User: The target is the UPF0434 protein EOA29_00950 from Alphaproteobacteria: MADGRDGRKATVDPKLLELLACPLTKGPLSWDPDRSELISRVAKLAYPVRDGIPIMLPSEARTISADDMLTPPPPRLSGPS

The starting design is a 72-residue minibinder: GKESITEEEIQEFLIMPSTARVEIRRKGLGDEYKDRLRRIFRRFIENVDSDVEGAEEAMDEMEDLLEEIERQ

Structure prediction before any mutation:
Amino acid sequence: MADGRDGRKATVDPKLLELLACPLTKGPLSWDPDRSELISRVAKLAYPVRDGIPIMLPSEARTISADDMLTPPPPRLSGPS
Amino acid sequence: GKESITEEEIQEFLIMPSTARVEIRRKGLGDEYKDRLRRIFRRFIENVDSDVEGAEEAMDEMEDLLEEIERQ
Repeated sequence: MADGRDGRKATVDPKLLELLACPLTKGPLSWDPDRSELISRVAKLAYPVRDGIPIMLPSEARTISADDMLTPPPPRLSGPS
Repeated sequence: GKESITEEEIQEFLIMPSTARVEIRRKGLGDEYKDRLRRIFRRFIENVDSDVEGAEEAMDEMEDLLEEIERQ
């Protein structure tokens, strides 16, 4: 484990990832360490992780677009147009 | 008790720590509640595959904590 770190901020135990499933789809979740979120691509939801606690409630999840997850970074001045 | 905690039971269990964390933030409860929640949840995760009794004790502690938080 990383020296001096704990599960409070961005760390998700790999065992937890193996055990968790999206509460809506029962599908797998992907970990986004930059946002501290567990991504359900099928549900288009990002479940937040707070203090090492996955908040597995759809009402608390951020809605994401599949395009937002798959779209390369936009040009500096504008997005698609 | 039982021999293992199923994936379905884990998903059902997670409602309690999820709800507790939301309520701690919503009610502005202090670090004592966040620390207790984190410790109980960590005990659950550490024990869920290897020590069913320890995991079940953590589940019971989580239920008690959530009830205490809801009373705030």

How does it sit?

Advisor: Its first two helices cover a largely hydrophobic patch. From helix 1, Ile10 and Leu14 meet the target's Leu19, Leu20 and Met56, Gln11 and Ser18 hydrogen-bond to target backbone, and Arg21 pairs with target Asp51. From helix 2, Leu37, Phe41 and Ile45 cover the target's Ile53, Pro54 and Leu16. The structures and binding outcomes here are all predictions, with no measured affinities behind them.

User: With that as the template, take E7K. Glu7, in helix 1, only grazes target Leu19. Does the mutation weaken or strengthen binding?

Advisor: It strengthens predicted binding, so this mutant becomes the template. Lys7 lightly brushes the target from Glu18 to Ala21. A positive charge may suit the neighbourhood of Glu18 better, though no salt bridge appears.

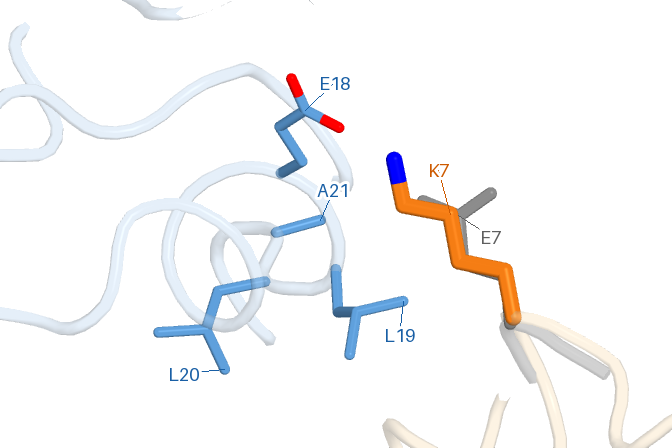
E7K beside target Glu18, Leu19, Leu20 and Ala21, with the old side chain gray, the new one orange and target residues blue. These views use one predicted model apiece and draw its polar contacts as dashes; a bond that most other predictions lack is treated as absent in the text.

User: Phe41 lies against target Leu16, Ile53 and Pro54. Does F41H impair binding?

Advisor: Yes, modelled binding is impaired. His41 keeps only Ile53, and the binder's Leu14 loses target Met56. The smaller, more polar ring probably covers this greasy patch poorly.

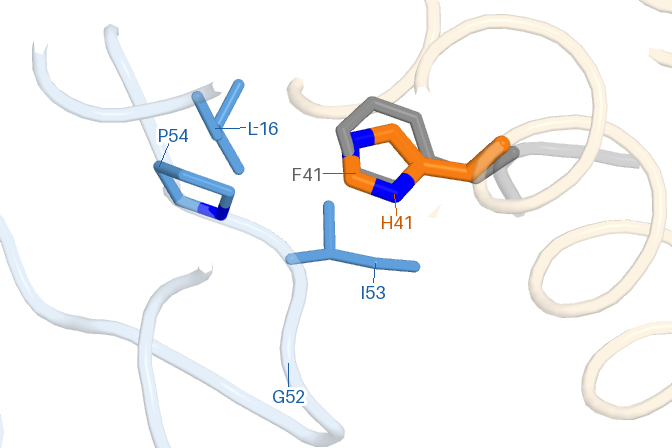
F41H with target Leu16, Gly52, Ile53 and Pro54.

User: Leu14 touches target Leu20 and Met56. Is binding lost with L14M?

Advisor: No, the prediction is a gain, and Met14 joins Lys7 in the template. It keeps those contacts and adds target Pro54, so a longer, flexible hydrophobic chain seems to fill the space better.

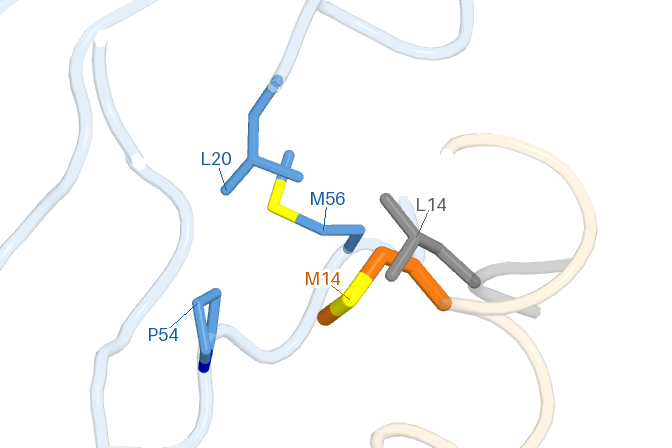
L14M with target Leu20, Pro54 and Met56.

User: In helix 1, Pro17 skims target Ile53 and Val22 rests against target Glu60. Does P17E/V22A weaken or strengthen binding?

Advisor: It weakens predicted binding greatly, and the binder has no reliable placement. A charge near Ile53 or a smaller side chain near Glu60 could be responsible, but the mutations can't be separated.

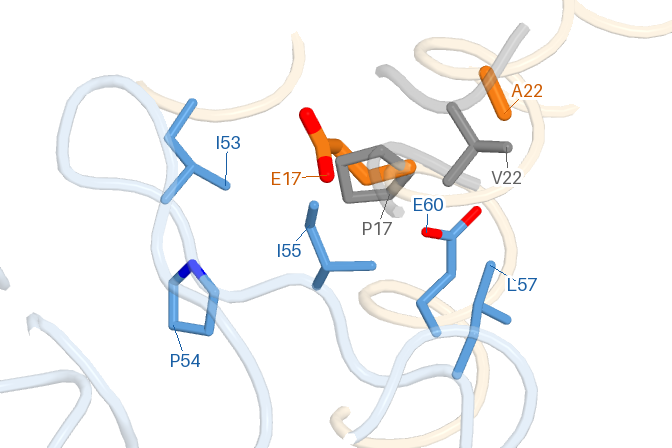
P17E/V22A with target Ile53, Pro54, Ile55, Leu57 and Glu60.

User: Met14 contacts target Leu20, Pro54 and Met56, while the binder's Gly54, in helix 3, has no lasting contact. Does M14A/G54E impair binding?

Advisor: Yes, severely, in the prediction. Ala14 hardly reaches Leu20 and Met56, Glu54 stays off the target, and the binder's Arg21 loses target Arg50. Lost hydrophobic bulk is a plausible cause, though G54E may contribute.

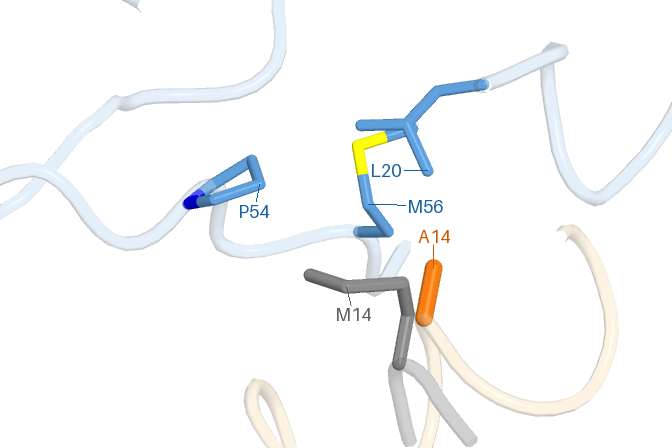
M14A with target Leu20, Pro54 and Met56.

User: Leu37, in helix 2, leans on target Ile53. Is binding lost with L37F?

Advisor: Yes, computed binding declines sharply. Phe37 still meets Ile53, so the contacts don't explain it. The rigid ring may fit poorly where leucine sat.

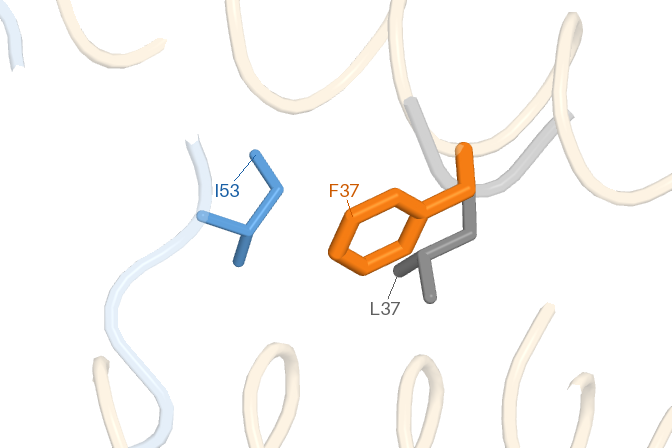
L37F beside target Ile53.

User: M14E/R38A replaces the methionine against target Leu20, Pro54 and Met56, and a helix 2 arginine that brushes target Asp51 and Ile53. Does it weaken or strengthen binding?

Advisor: Binding is predicted to be much weaker. Glu14 keeps Leu20 and Met56 and hydrogen-bonds to the backbone of target Ala21, but loses Pro54. Ala38 only grazes Ile53, and the binder's Arg21 loses target Arg50. Burying a charge is probably costly, but removing the arginine near Asp51 could matter too.

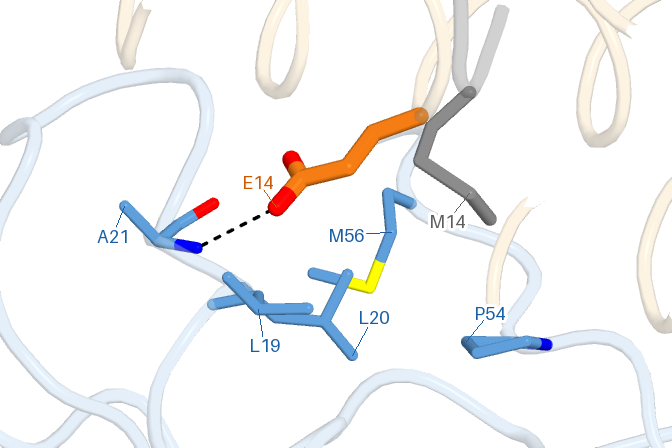
M14E with target Leu19, Leu20, Ala21, Pro54 and Met56.

User: Back to Phe41, over target Leu16, Ile53 and Pro54. Does F41L impair binding?

Advisor: No, predicted binding is left intact, and the template keeps Phe41. Leu41 holds Leu16 and Ile53 but not Pro54. Elsewhere, the binder's Arg21 and Arg38 settle against Ile53, and its Gln11 hydrogen-bonds to the backbone of target Cys22. Set beside histidine, this suggests that hydrophobicity matters more here than a ring.

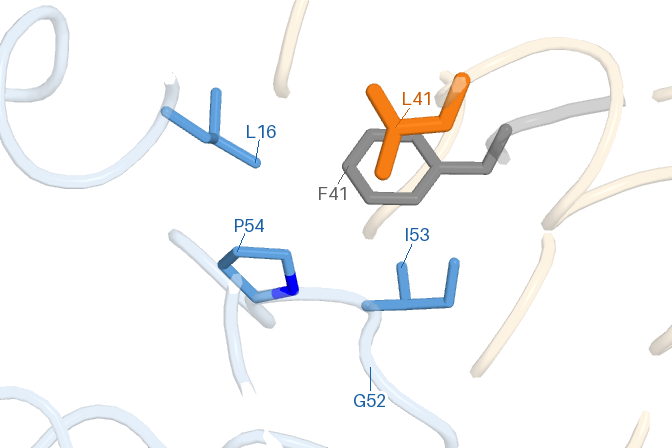
F41L with target Leu16, Gly52, Ile53 and Pro54.

User: Asp49, in the loop after helix 2, lies against target Lys15. Is binding lost with D49Q?

Advisor: No, it's preserved in the model, and the template is unchanged. Gln49 meets target Leu19 instead, so the negative charge beside Lys15 seems dispensable.

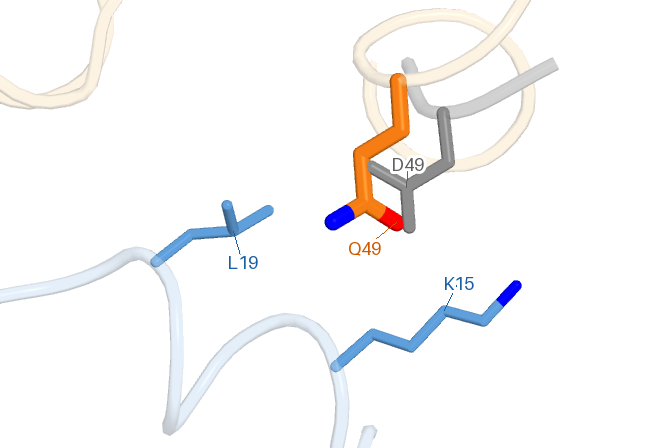
D49Q with target Lys15 and Leu19.

User: Ser18 hydrogen-bonds to the backbone of target Pro54 and Met56, and touches Ile55 and Leu57. Does S18L weaken or strengthen binding?

Advisor: It weakens predicted binding drastically, leaving no dependable bound arrangement. Leucine has no hydroxyl for those bonds and probably crowds the target's loop.

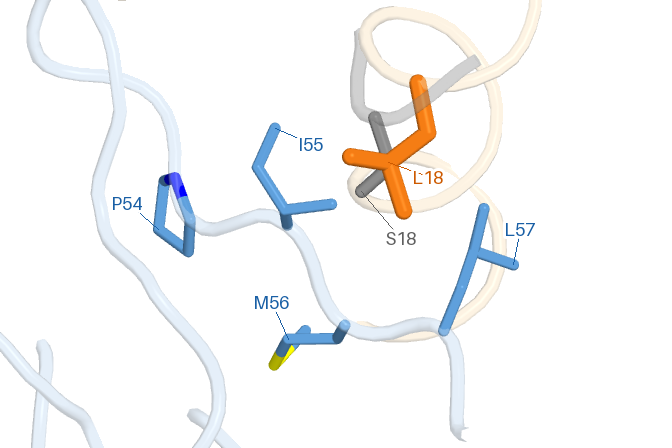
S18L with target Pro54, Ile55, Met56 and Leu57.

User: Its neighbour Thr19 makes glancing contact with target Leu57. Does T19D impair binding?

Advisor: Yes, modelled binding is badly impaired, even though the binder's Arg38 gains a salt bridge with target Asp51. Asp19 brushes Leu57 just as lightly, so the contacts leave this unexplained. A charge beside that leucine may be unfavorable.

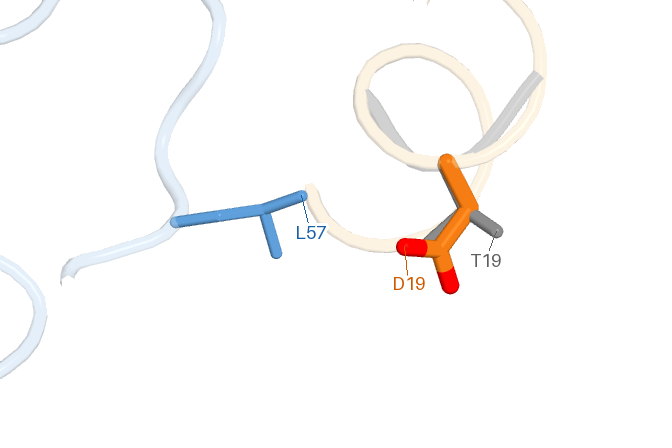
T19D beside target Leu57.

User: Is binding lost with M14F, at the methionine touching target Leu20, Pro54 and Met56?

Advisor: No, it's expected to hold, and Met14 stays. Phe14 keeps Leu20 but trades Pro54 and Met56 for target Leu16 and Leu19. The patch appears broad enough to take a large hydrophobic side chain in different ways.

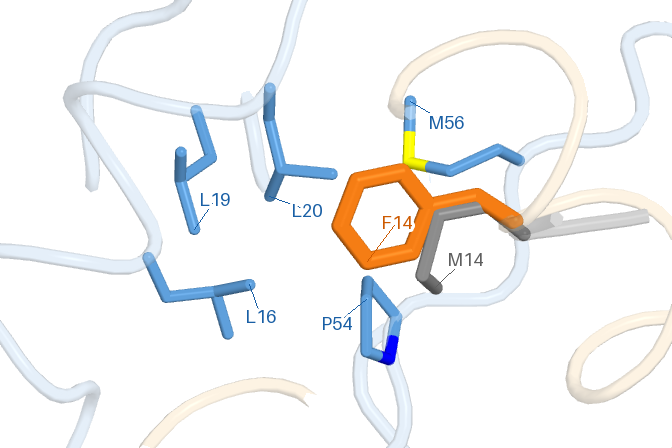
M14F with target Leu16, Leu19, Leu20, Pro54 and Met56.

User: Glu46, in helix 2, just reaches target Lys15. Does E46N weaken or strengthen binding?

Advisor: Neither; predicted binding is steady, so the mutation isn't kept. Asn46 also grazes Lys15, and the binder's Lys7 gains a hydrogen bond to the backbone of target Glu18. This acid, too, seems to add little.

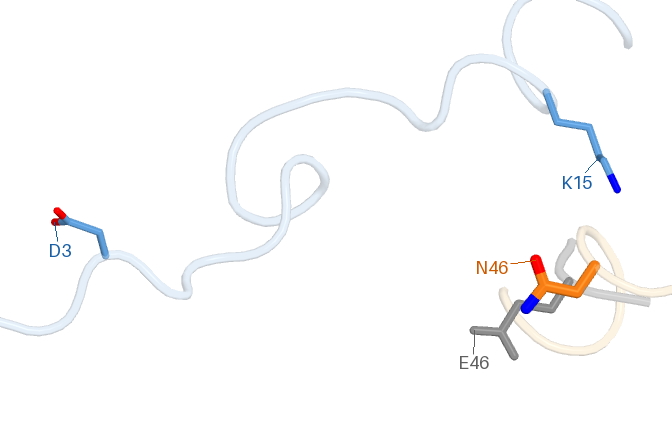
E46N with target Asp3 and Lys15.

User: Does L37P, at the leucine against target Ile53, impair binding?

Advisor: Yes, the predicted loss is large. Pro37 scarcely reaches Ile53, and proline, lacking a backbone NH, may distort helix 2. With the phenylalanine result, this suggests a position sensitive to shape.

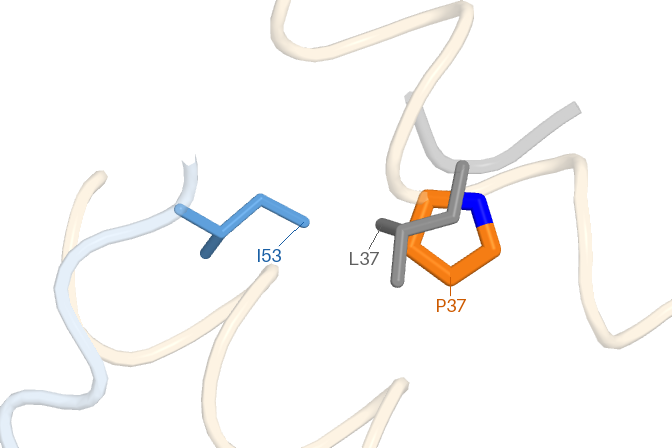
L37P beside target Ile53.

User: Ile10, in helix 1, sits against target Leu19. Is binding lost with I10Y?

Advisor: Yes, computed binding falls steeply. Tyr10 still touches Leu19, so the contacts give no clear reason. The site may lack room for a large ring with a polar tip.

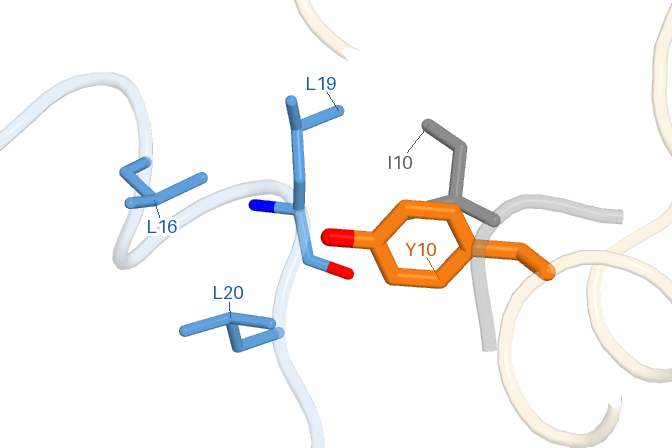
I10Y with target Leu16, Leu19 and Leu20.

User: S18Y replaces the serine bonded to the backbone of target Pro54 and Met56. Does it weaken or strengthen binding?

Advisor: It weakens predicted binding severely, and again the binder can't be placed with confidence. Tyrosine has a hydroxyl, but at the far end of a ring. Like leucine, it is probably too bulky for this close approach to the backbone.

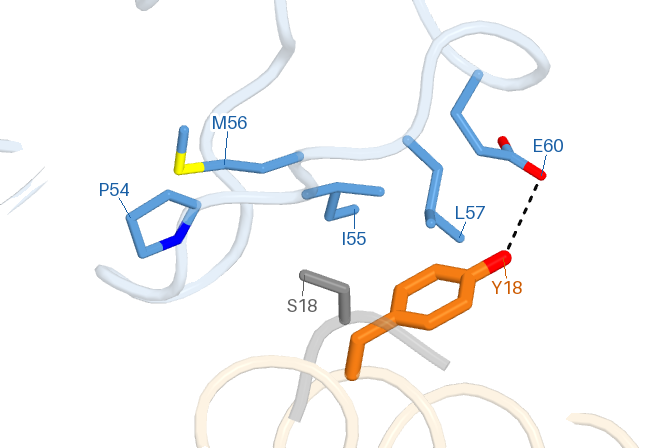
S18Y with target Pro54, Ile55, Met56, Leu57 and Glu60.

User: Arg21 lies along target Arg50 and Ile55 and forms a salt bridge with Asp51. Does R21Y impair binding?

Advisor: No, modelled binding is about the same, and the template keeps Arg21. Tyr21 touches the same residues and hydrogen-bonds to Asp51, which apparently substitutes for the salt bridge.

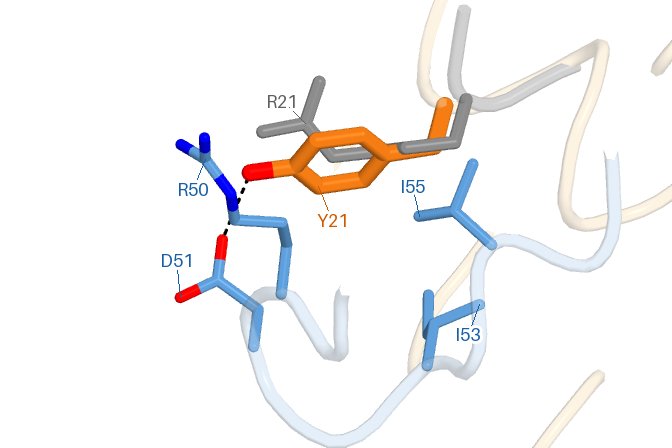
R21Y with target Arg50, Asp51, Ile53 and Ile55.

User: Ile10 meets target Leu19, while Ile45 touches target Asp13 and Leu16 and hydrogen-bonds through its backbone to Lys15. Is binding lost with I10V/I45V?

Advisor: No, predicted binding improves, and both valines enter the template. They keep the same contacts, so the cause is unclear. Slightly smaller side chains may let the helices seat better, but neither mutation can be credited alone.

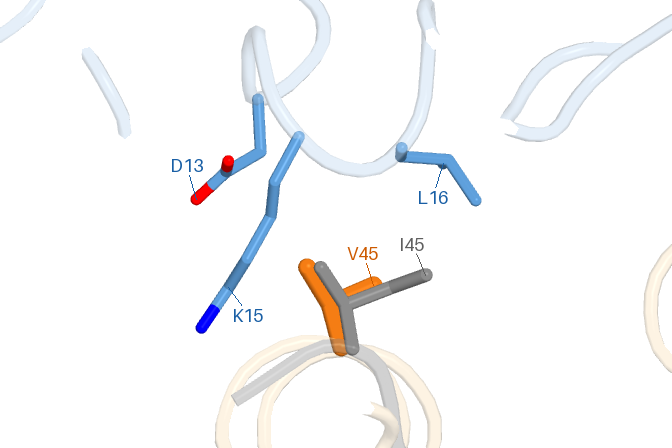
I45V with target Asp13, Lys15 and Leu16.

User: Ile69, in helix 3, has no persistent contact with the target. Does I69V weaken or strengthen binding?

Advisor: Neither; computed binding is steady, and Ile69 stays. Val69 is also away from the interface, where a small change would be expected to matter little.

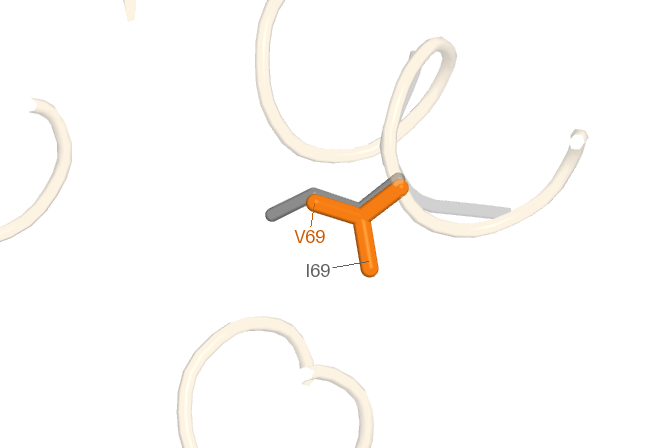
I69V, with no target residue near enough to draw.

User: Which design comes out best overall?

Advisor: The E7K/I10V/L14M/I45V mutant, which has a confidently modelled interface and is predicted to bind far better than the start: GKESITKEEVQEFMIMPSTARVEIRRKGLGDEYKDRLRRIFRRFVENVDSDVEGAEEAMDEMEDLLEEIERQ

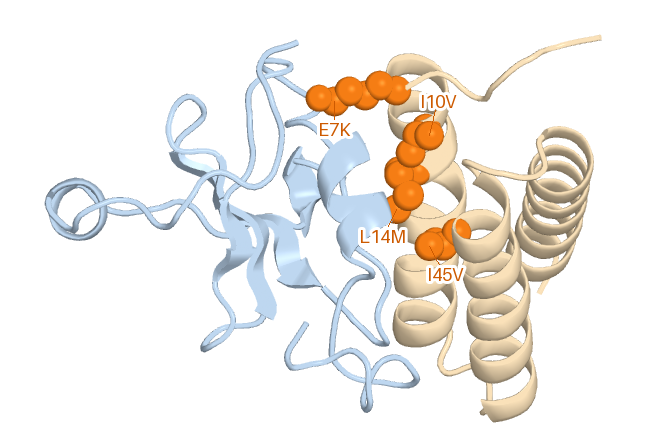
The whole final complex, with the target pale blue, the binder pale orange and side chains that differ from the start as orange spheres.

User: So what does this target want from a binder?

Advisor: The predictions favor well-fitted hydrophobic cover for the target's Leu16, Leu19, Leu20, Ile53, Pro54 and Met56. On the binder, that means methionine or phenylalanine at 14, phenylalanine or leucine at 41, leucine at 37, and compact side chains at 10 and 45, where valines do best as a pair. They also favor serine at 18, small enough to hydrogen-bond to the target's loop backbone, while Gln11 bonds to the backbone of target Leu19.

Around the edge, they prefer lysine to glutamate at 7 and accept arginine or tyrosine at 21, facing target Asp51. Either binder acid near target Lys15, at 46 or 49, can give way to an amide.

They disfavor bulk at 18, tyrosine at 10, aspartate at 19, phenylalanine or proline at 37, and histidine at 41. Alanine or glutamate at 14, and P17E/V22A, also look worth avoiding, though that evidence comes only from double mutants.